Engineer: The target is a NurA domain-containing protein from Thermofilum.

Target sequence: MLRVKAEEACRDKTAMLVLLLRSMPCSFSETEGEVVVPCDVLESEHPEFLVPVFIALRLKSVERVEVGVDPGASRSGVVVLAGDEIVYRGVLPTSKLLHSLERLSKYYRVRVYLGKAALPPLEILKWKDQVEIVEVDERELPVIEGVERGKEHEVDALRILLKGKLIKMKEGLEYVLKEGASSFV

Starting minibinder: MKLSKKEKKILKKLLKFLRATADELLDKLDSDDKKDGIDYEEIIDFFVAYEKAKRIVKKALKQ

This is the structural model for those sequences.
Amino acid sequence: MLRVKAEEACRDKTAMLVLLLRSMPCSFSETEGEVVVPCDVLESEHPEFLVPVFIALRLKSVERVEVGVDPGASRSGVVVLAGDEIVYRGVLPTSKLLHSLERLSKYYRVRVYLGKAALPPLEILKWKDQVEIVEVDERELPVIEGVERGKEHEVDALRILLKGKLIKMKEGLEYVLKEGASSFV
Amino acid sequence: MKLSKKEKKILKKLLKFLRATADELLDKLDSDDKKDGIDYEEIIDFFVAYEKAKRIVKKALKQ
């Protein structure tokens, strides 16, 4: 079982870490852990999202994390992919998601597949310097009546991630087919 | 390493197959009968296969 500890400077925050780890295949350790959770991750505005995501990324040894976002004015759908595993699906307040992604980018390269936004607020543009944004144009589908509000954002975020990544892969293949196999490297 | 004309042709066929598969999966994502039937595992499996193919090509071109 994976052992997780808090960074030394925030040892007095271990109760929260222990609570978050109860829903994960991990155990808390005060002294030795394969994963050390930084204080700015543990003390973030939304540790219920950021702590599990950080731990999963450490386990995967990935250098880039991919995130699908269905943006909303107040709440956004989010799906996080680490290599070949979806490590988070949910809906977050948009401001907490933006903060969390910025903080995550201190430790990993972050690519965000962003659904077509109604407005590009200045806060999102400020992010482009720290993360890679891939805009995904989603075909309009009939409105699904009766679907719970939180679930539709989550499903749309998954679709955005999968579509965006497939498009990027296809673009890479088309480039290689045009320029020759050596450009695949 | 230099690729022969035959090897270049085989690699091109592989790349075209991967592109066609990506197109198929994109069509599935855009299908009008996909209310909650998105088979994301099939797409994730494709991501894994794509990355394996990319590694194989990189090794073949590296001398």

Analyst: Every structure and outcome here is a computed prediction, and none is a measurement.

Engineer: The first mutant changes the binder's L to S at position 15, A to V at 22 and E to L at 51. L15 rests on target L177 and F184, while A22 and E51 graze target L166 and M169 respectively. What happens to predicted affinity?

Analyst: It falls sharply, and no reliable bound arrangement emerges. Serine may strip away a hydrophobic anchor, though the other mutations could share the blame.

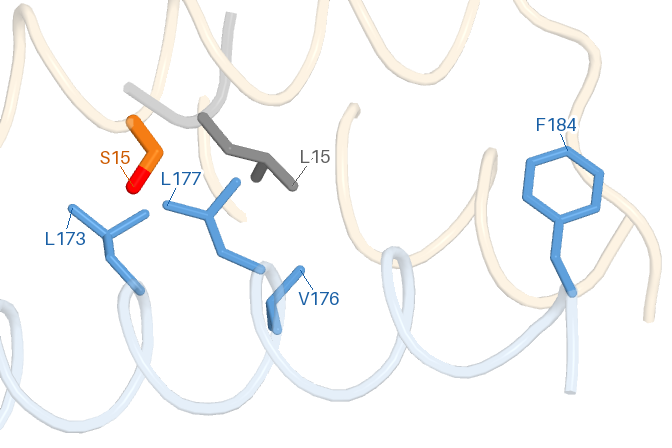
L to S at position 15 beside target L177 and F184, with the old side chain gray, the new one orange and target residues blue. Here and below, any dashes link polar atoms that lie close in one sampled model; a bond that most other predictions lack is treated as absent in the text.

Engineer: Next come L to R at position 29, I to V at 43 and F to H at 47. All three original residues touch target L162, and F47 also reaches target L81, K165, L166 and M169. I need something at least as good as the running best. Does this clear that bar?

Analyst: No, it is predicted to fall far short, with no convincing placement. Polar side chains probably suit this largely hydrophobic surface poorly.

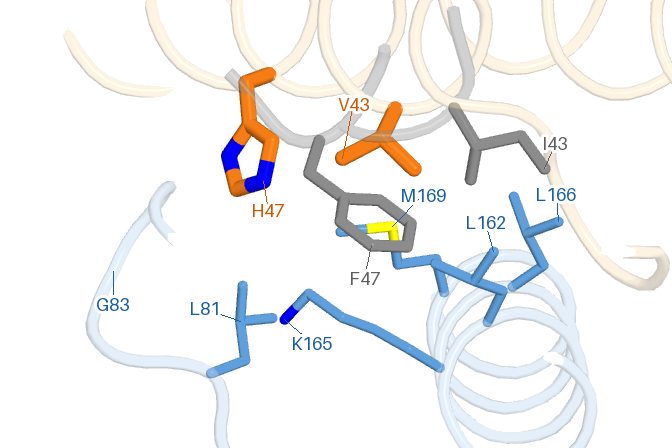
F to H at position 47 and I to V at 43, laid onto the earlier pose near target L162 and L166.

Engineer: Consider L to W at position 29, K to N at 34 and Y to F at 50. L29 meets target L162 and K163, K34 sits near the target's like-charged R159, and Y50 covers target M169, L173 and F184. Does this weaken or strengthen binding?

Analyst: Neither; predicted binding is steady, so the starting design stays. W29 spreads onto target P142, I144, R159 and L166, N34 touches P142 too, and F50 keeps tyrosine's partners. Position 29 seems to accept bulk, and the hydroxyl at 50 looks dispensable.

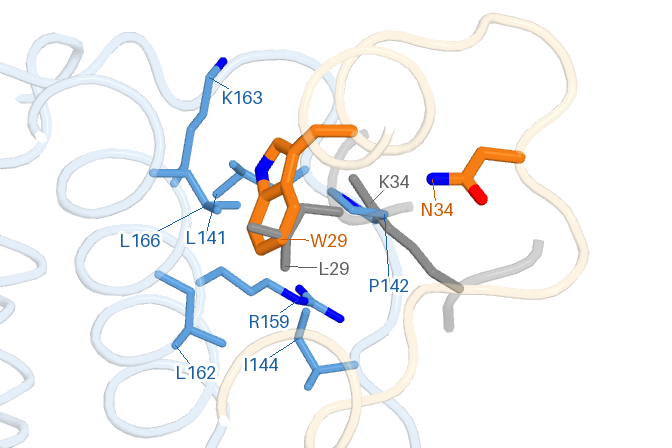
L to W at position 29 and K to N at 34, near target P142, R159 and L162.

Engineer: Take K to L at position 12, L to H at 26 and I to V at 38. K12 grazes target L177, L26 lies against target K163, L166 and I167, and loop residue I38 touches target R159. Would this bind better or worse than the running best?

Analyst: Much worse, by prediction. L12 reaches target G180 and F184, while V38 has no lasting contact. H26 hydrogen-bonds to target K170 but leaves L166, perhaps a poor trade for hydrophobic packing.

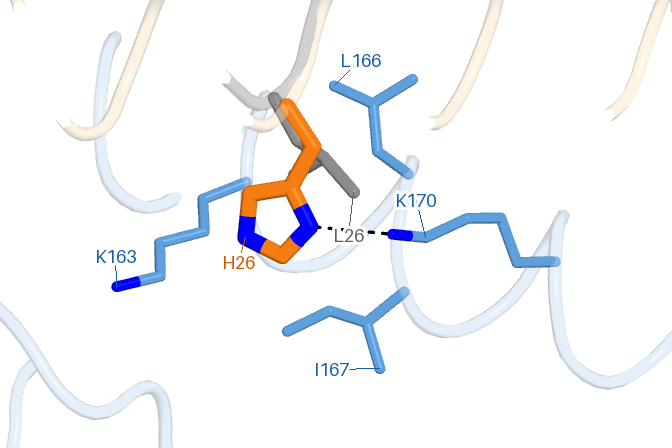
L to H at position 26 among target K163, L166, I167 and K170.

Engineer: What happens to affinity with K to I at position 12, L to M at 29 and F to V at 47? K12 only skims the target, whereas L29 and F47 both press on the target helix carrying L162.

Analyst: Predicted affinity rises, and all three mutations enter the running best. I12 still only skims target L177, M29 adds target L141 and R159, and V47 retains just target K165. Binder Y40 gains a hydrogen bond to target R159. Flexible methionine may fit better, but its contribution isn't isolated.

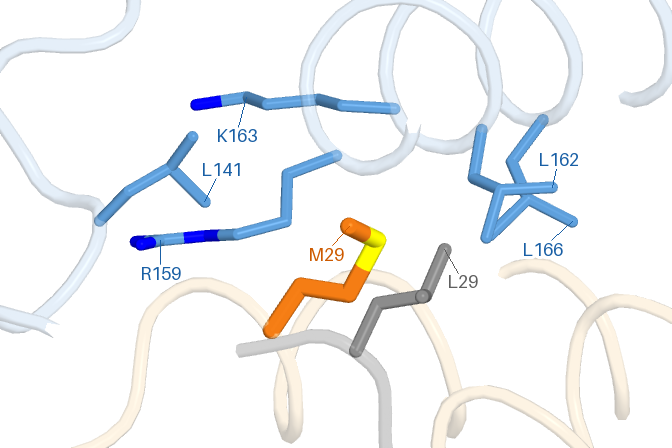
L to M at position 29 beside target L141, R159, L162 and K163.

Engineer: On that background come R to Q at position 19, I to L at 43 and K to E at 52. R19 touches target L173, E174 and L177, I43 meets target L162 and L166, and K52 lies against target D84. Does this at least match the running best?

Analyst: No, the prediction puts it far behind, and the binder shifts. Q19 hydrogen-bonds to target E174, but L43 hardly reaches target L162 and E52 loses steady contact. Leucine's shape may fit poorly, and target D84 may repel glutamate.

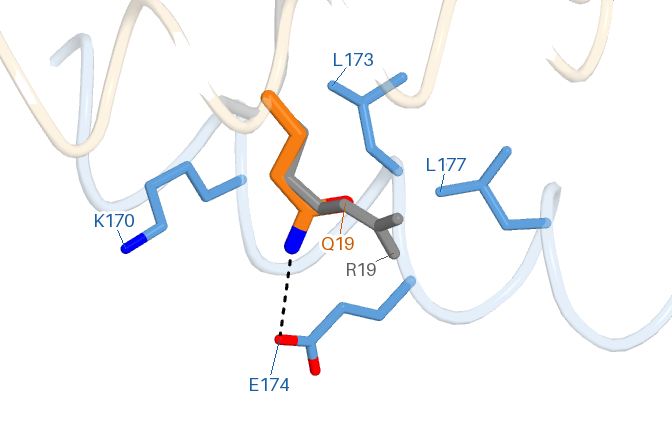
R to Q at position 19 near target K170, L173 and E174.

Engineer: The next mutant has V to S at position 47, V to A at 48 and K to V at 58. The valines touch target K165 and D84 respectively, and K58 forms a salt bridge with target E63. Is binding weakened or strengthened?

Analyst: Greatly weakened in the model, with the binder displaced. S47 meets target K165 and M169, A48 only brushes target D84, and V58 has no stable partner. Smaller side chains may support the binder's second helix less well.

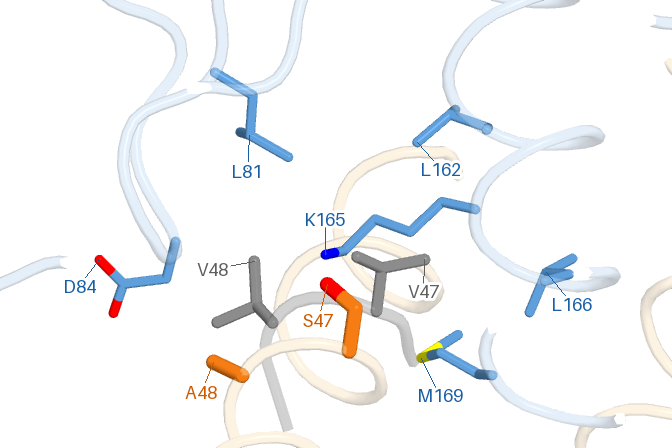
V to S at position 47 and V to A at 48, near target D84, K165 and M169.

Engineer: How about L to V at position 11, D to M at 23 and V to A at 47? L11 has no regular target contact, D23 makes a salt bridge with target K170, and V47 touches target K165. Better or worse?

Analyst: Predicted binding is far worse. V11 stays unengaged, and A47 touches target K165 and M169. M23 still lies against target K170 but cannot pair with its charge, which plausibly contributes.

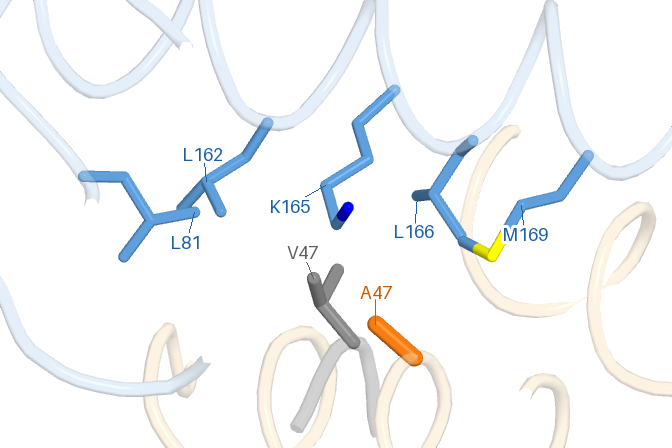
V to A at position 47 beside target K165 and M169.

Engineer: Now L to N at position 18, L to G at 25 and E to Q at 51. The leucines contact target L173 and L166 respectively. E51 rests on target G83 and D84 and forms a salt bridge with target K165. How does affinity respond?

Analyst: Computed affinity drops steeply, with no dependable docking. Lost hydrophobic contact, a lost charge pair and glycine's tendency to loosen helices could each matter.

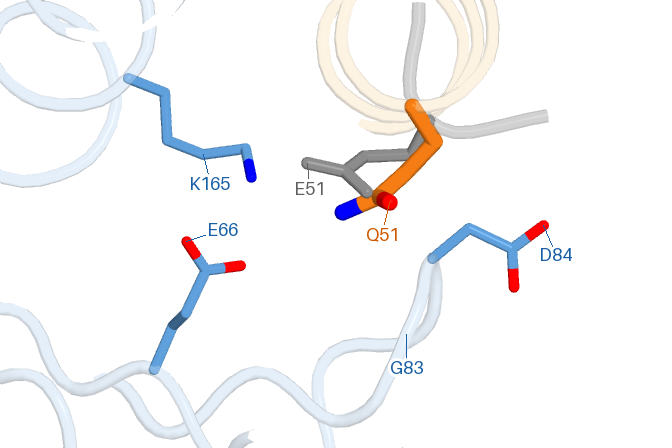
E to Q at position 51 near target G83, D84 and K165.

Engineer: Another mutant carries L to Y at position 11, L to F at 18 and E to D at 51. L11 is unengaged, L18 touches target L173, and E51 pairs with target K165. Is it at least as good as the running best?

Analyst: No, it is expected to be much weaker. Y11 reaches target F184 and F18 keeps target L173, but D51 scarcely meets target K165. Aspartate keeps the charge yet may be too short.

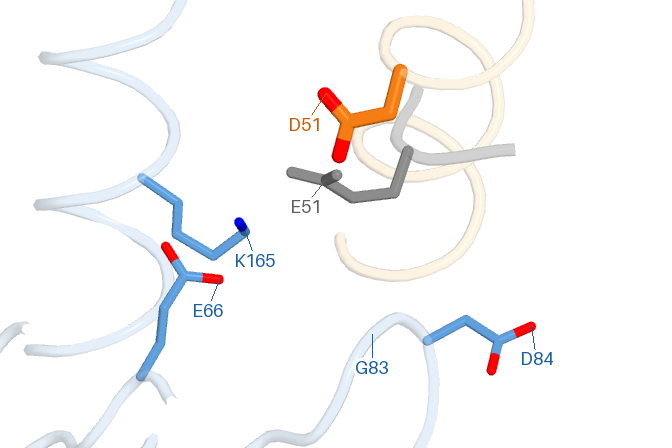
E to D at position 51 beside target E66, D84 and K165.

Engineer: Suppose we have S to D at position 31, Y to H at 50 and E to Q at 51. Loop residue S31 brushes target E140 and P142, Y50 covers target M169 and L173, and E51 has its salt bridge. Does binding weaken or strengthen?

Analyst: It is predicted to weaken greatly, leaving no trustworthy complex. Glutamine again removes the charge, histidine is less hydrophobic, and target E140 might repel aspartate; their effects can't be separated.

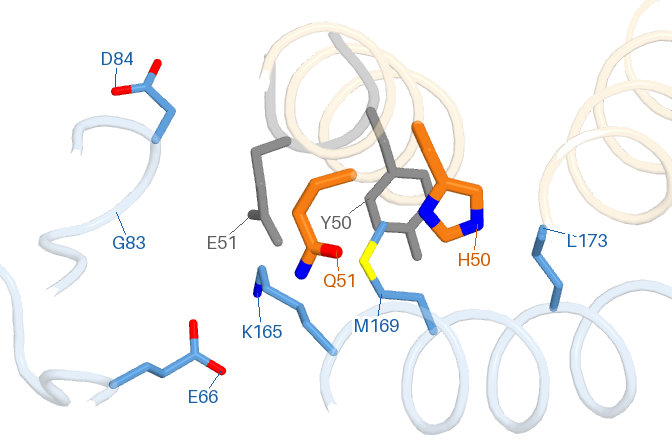
E to Q at position 51 and Y to H at 50, near target K165, M169 and L173.

Engineer: Then I to Y at position 12, D to H at 30 and E to Y at 51. I12 skims target L177, while D30 and E51 pair with target K163 and K165 respectively. Would this bind better or worse?

Analyst: Far worse in the prediction, which finds no convincing bound position. Removing both acidic partners of those lysines is a likely cause.

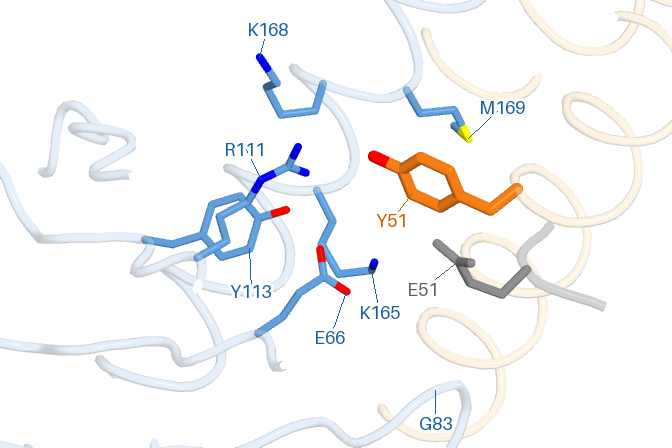
E to Y at position 51 near target E66, K165 and M169.

Engineer: What happens to affinity with L to A at position 26, I to T at 43 and F to Y at 46? The original residues all contact target L166, and respectively target I167, L162 and M169.

Analyst: Modelled affinity falls heavily, and the binder's placement is uncertain. Smaller or more polar side chains probably erode the hydrophobic cluster around target L166.

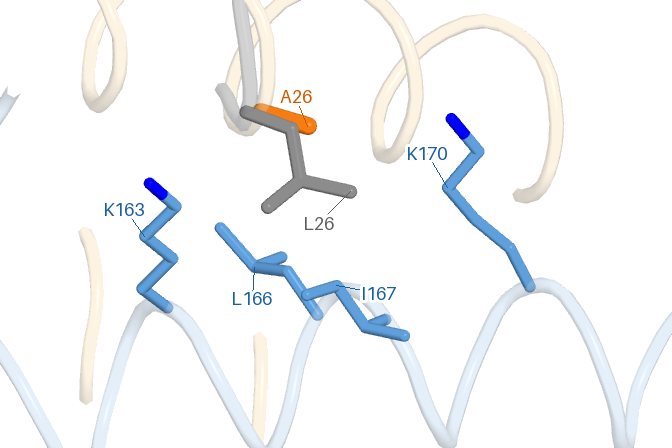
L to A at position 26 beside target K163, L166 and I167.

Engineer: Next are M to N at position 29, D to N at 30 and F to W at 46. M29 touches target L141, R159, L162 and K163, D30 pairs with that lysine, and F46 covers target L166 and M169. Does this reach the level of the running best?

Analyst: No, it is predicted to fall far below, without a reliable binding arrangement. The asparagines give up hydrophobic surface and a charge, and tryptophan may crowd its site.

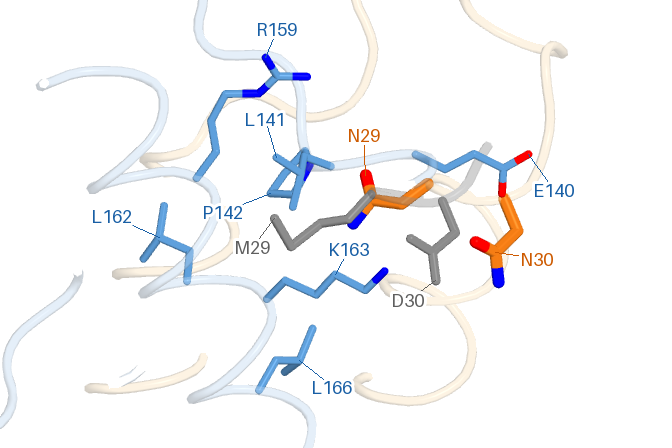
M to N at position 29 and D to N at 30, near target L141, L162 and K163.

Engineer: Consider K to E at position 8, L to I at 26 and E to R at 41. K8 and E41 lack steady target contacts, while L26 meets target K163, L166 and I167. Does this weaken or strengthen binding?

Analyst: Neither; computed binding is about the same, and the mutations aren't kept. E8 touches target A181, and R41 hydrogen-bonds to the backbone of target D84. I26 retains target L166 and I167, suggesting that a similar hydrophobic residue can serve here.

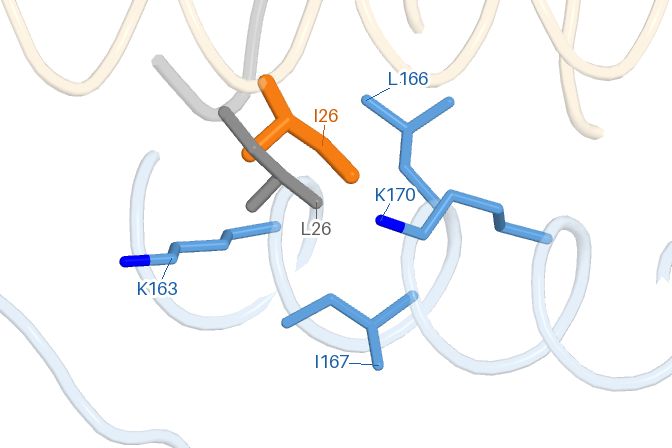
L to I at position 26 beside target L166 and I167.

Engineer: Take R to H at position 19, D to E at 30 and D to K at 32. R19 lies along target L173, E174 and L177, D30 pairs with target K163, and loop residue D32 has no steady partner. Better or worse than the running best?

Analyst: Better, by prediction, and all three carry forward. H19 contacts target K170 and L173 and hydrogen-bonds to target E174. E30 keeps the salt bridge, and K32 stays unengaged. Histidine may fit well, but Q19 makes that hydrogen bond in a much poorer mutant, so the contacts don't fully explain the gain.

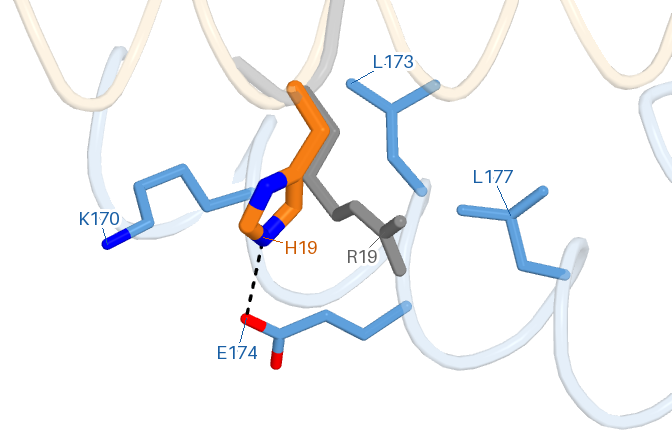
R to H at position 19 near target K170, L173 and E174.

Engineer: From there come L to E at position 15, L to R at 26 and Y to E at 40. L15 touches target L173 and L177, L26 meets target K163 and I167, and Y40 engages target R159 and L162. What happens to affinity?

Analyst: Predicted affinity plunges, with no credible bound structure. Burying charges where hydrophobic side chains sit is probably too costly.

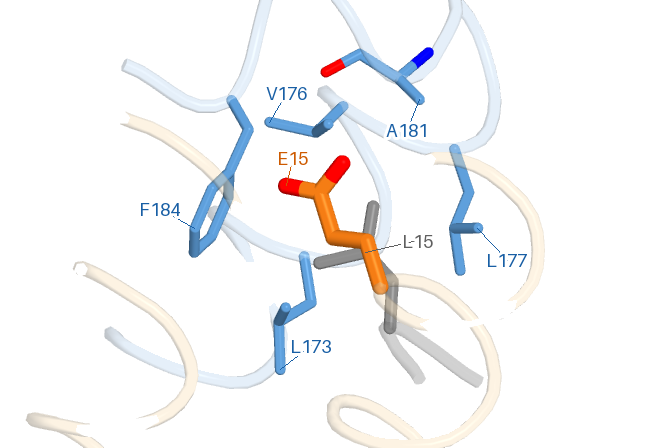
L to E at position 15, laid onto the earlier pose near target L173 and L177.

Engineer: Which design is best overall?

Analyst: The one combining K to I at position 12, R to H at 19, L to M at 29, D to E at 30, D to K at 32 and F to V at 47. It is predicted to bind better than the start, with a confidently modelled interface.

Final sequence: MKLSKKEKKILIKLLKFLHATADELLDKMESKDKKDGIDYEEIIDFVVAYEKAKRIVKKALKQ

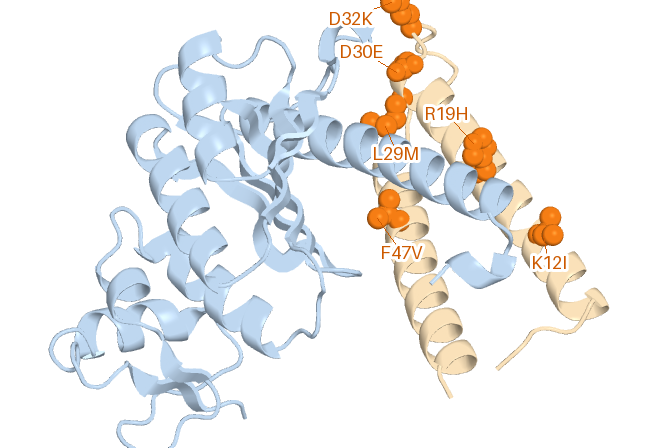
The whole final complex, with the target pale blue, the binder pale orange and side chains that differ from the start as orange spheres.

Engineer: What does this target want from a binder?

Analyst: The predictions favor hydrophobic cover along target L162, L166, I167, M169, L173 and L177. The binder's first helix supplies L15, L26 and M29, and its second supplies Y40, I43, F46 and Y50, with V47 beside target K165. Around these, the favored polar pairings are binder D23 with target K170, an acid at 30 with target K163, glutamate at 51 with target K165, and H19 with target E174.

Because the mutations come in groups, each preference is an inference. Isoleucine at 26, tryptophan at 29 and phenylalanine at 50 appear tolerated. The predictions argue against charged or small polar residues on the hydrophobic face, reshaping I43, shrinking position 47 below valine, and shortening or neutralizing E51.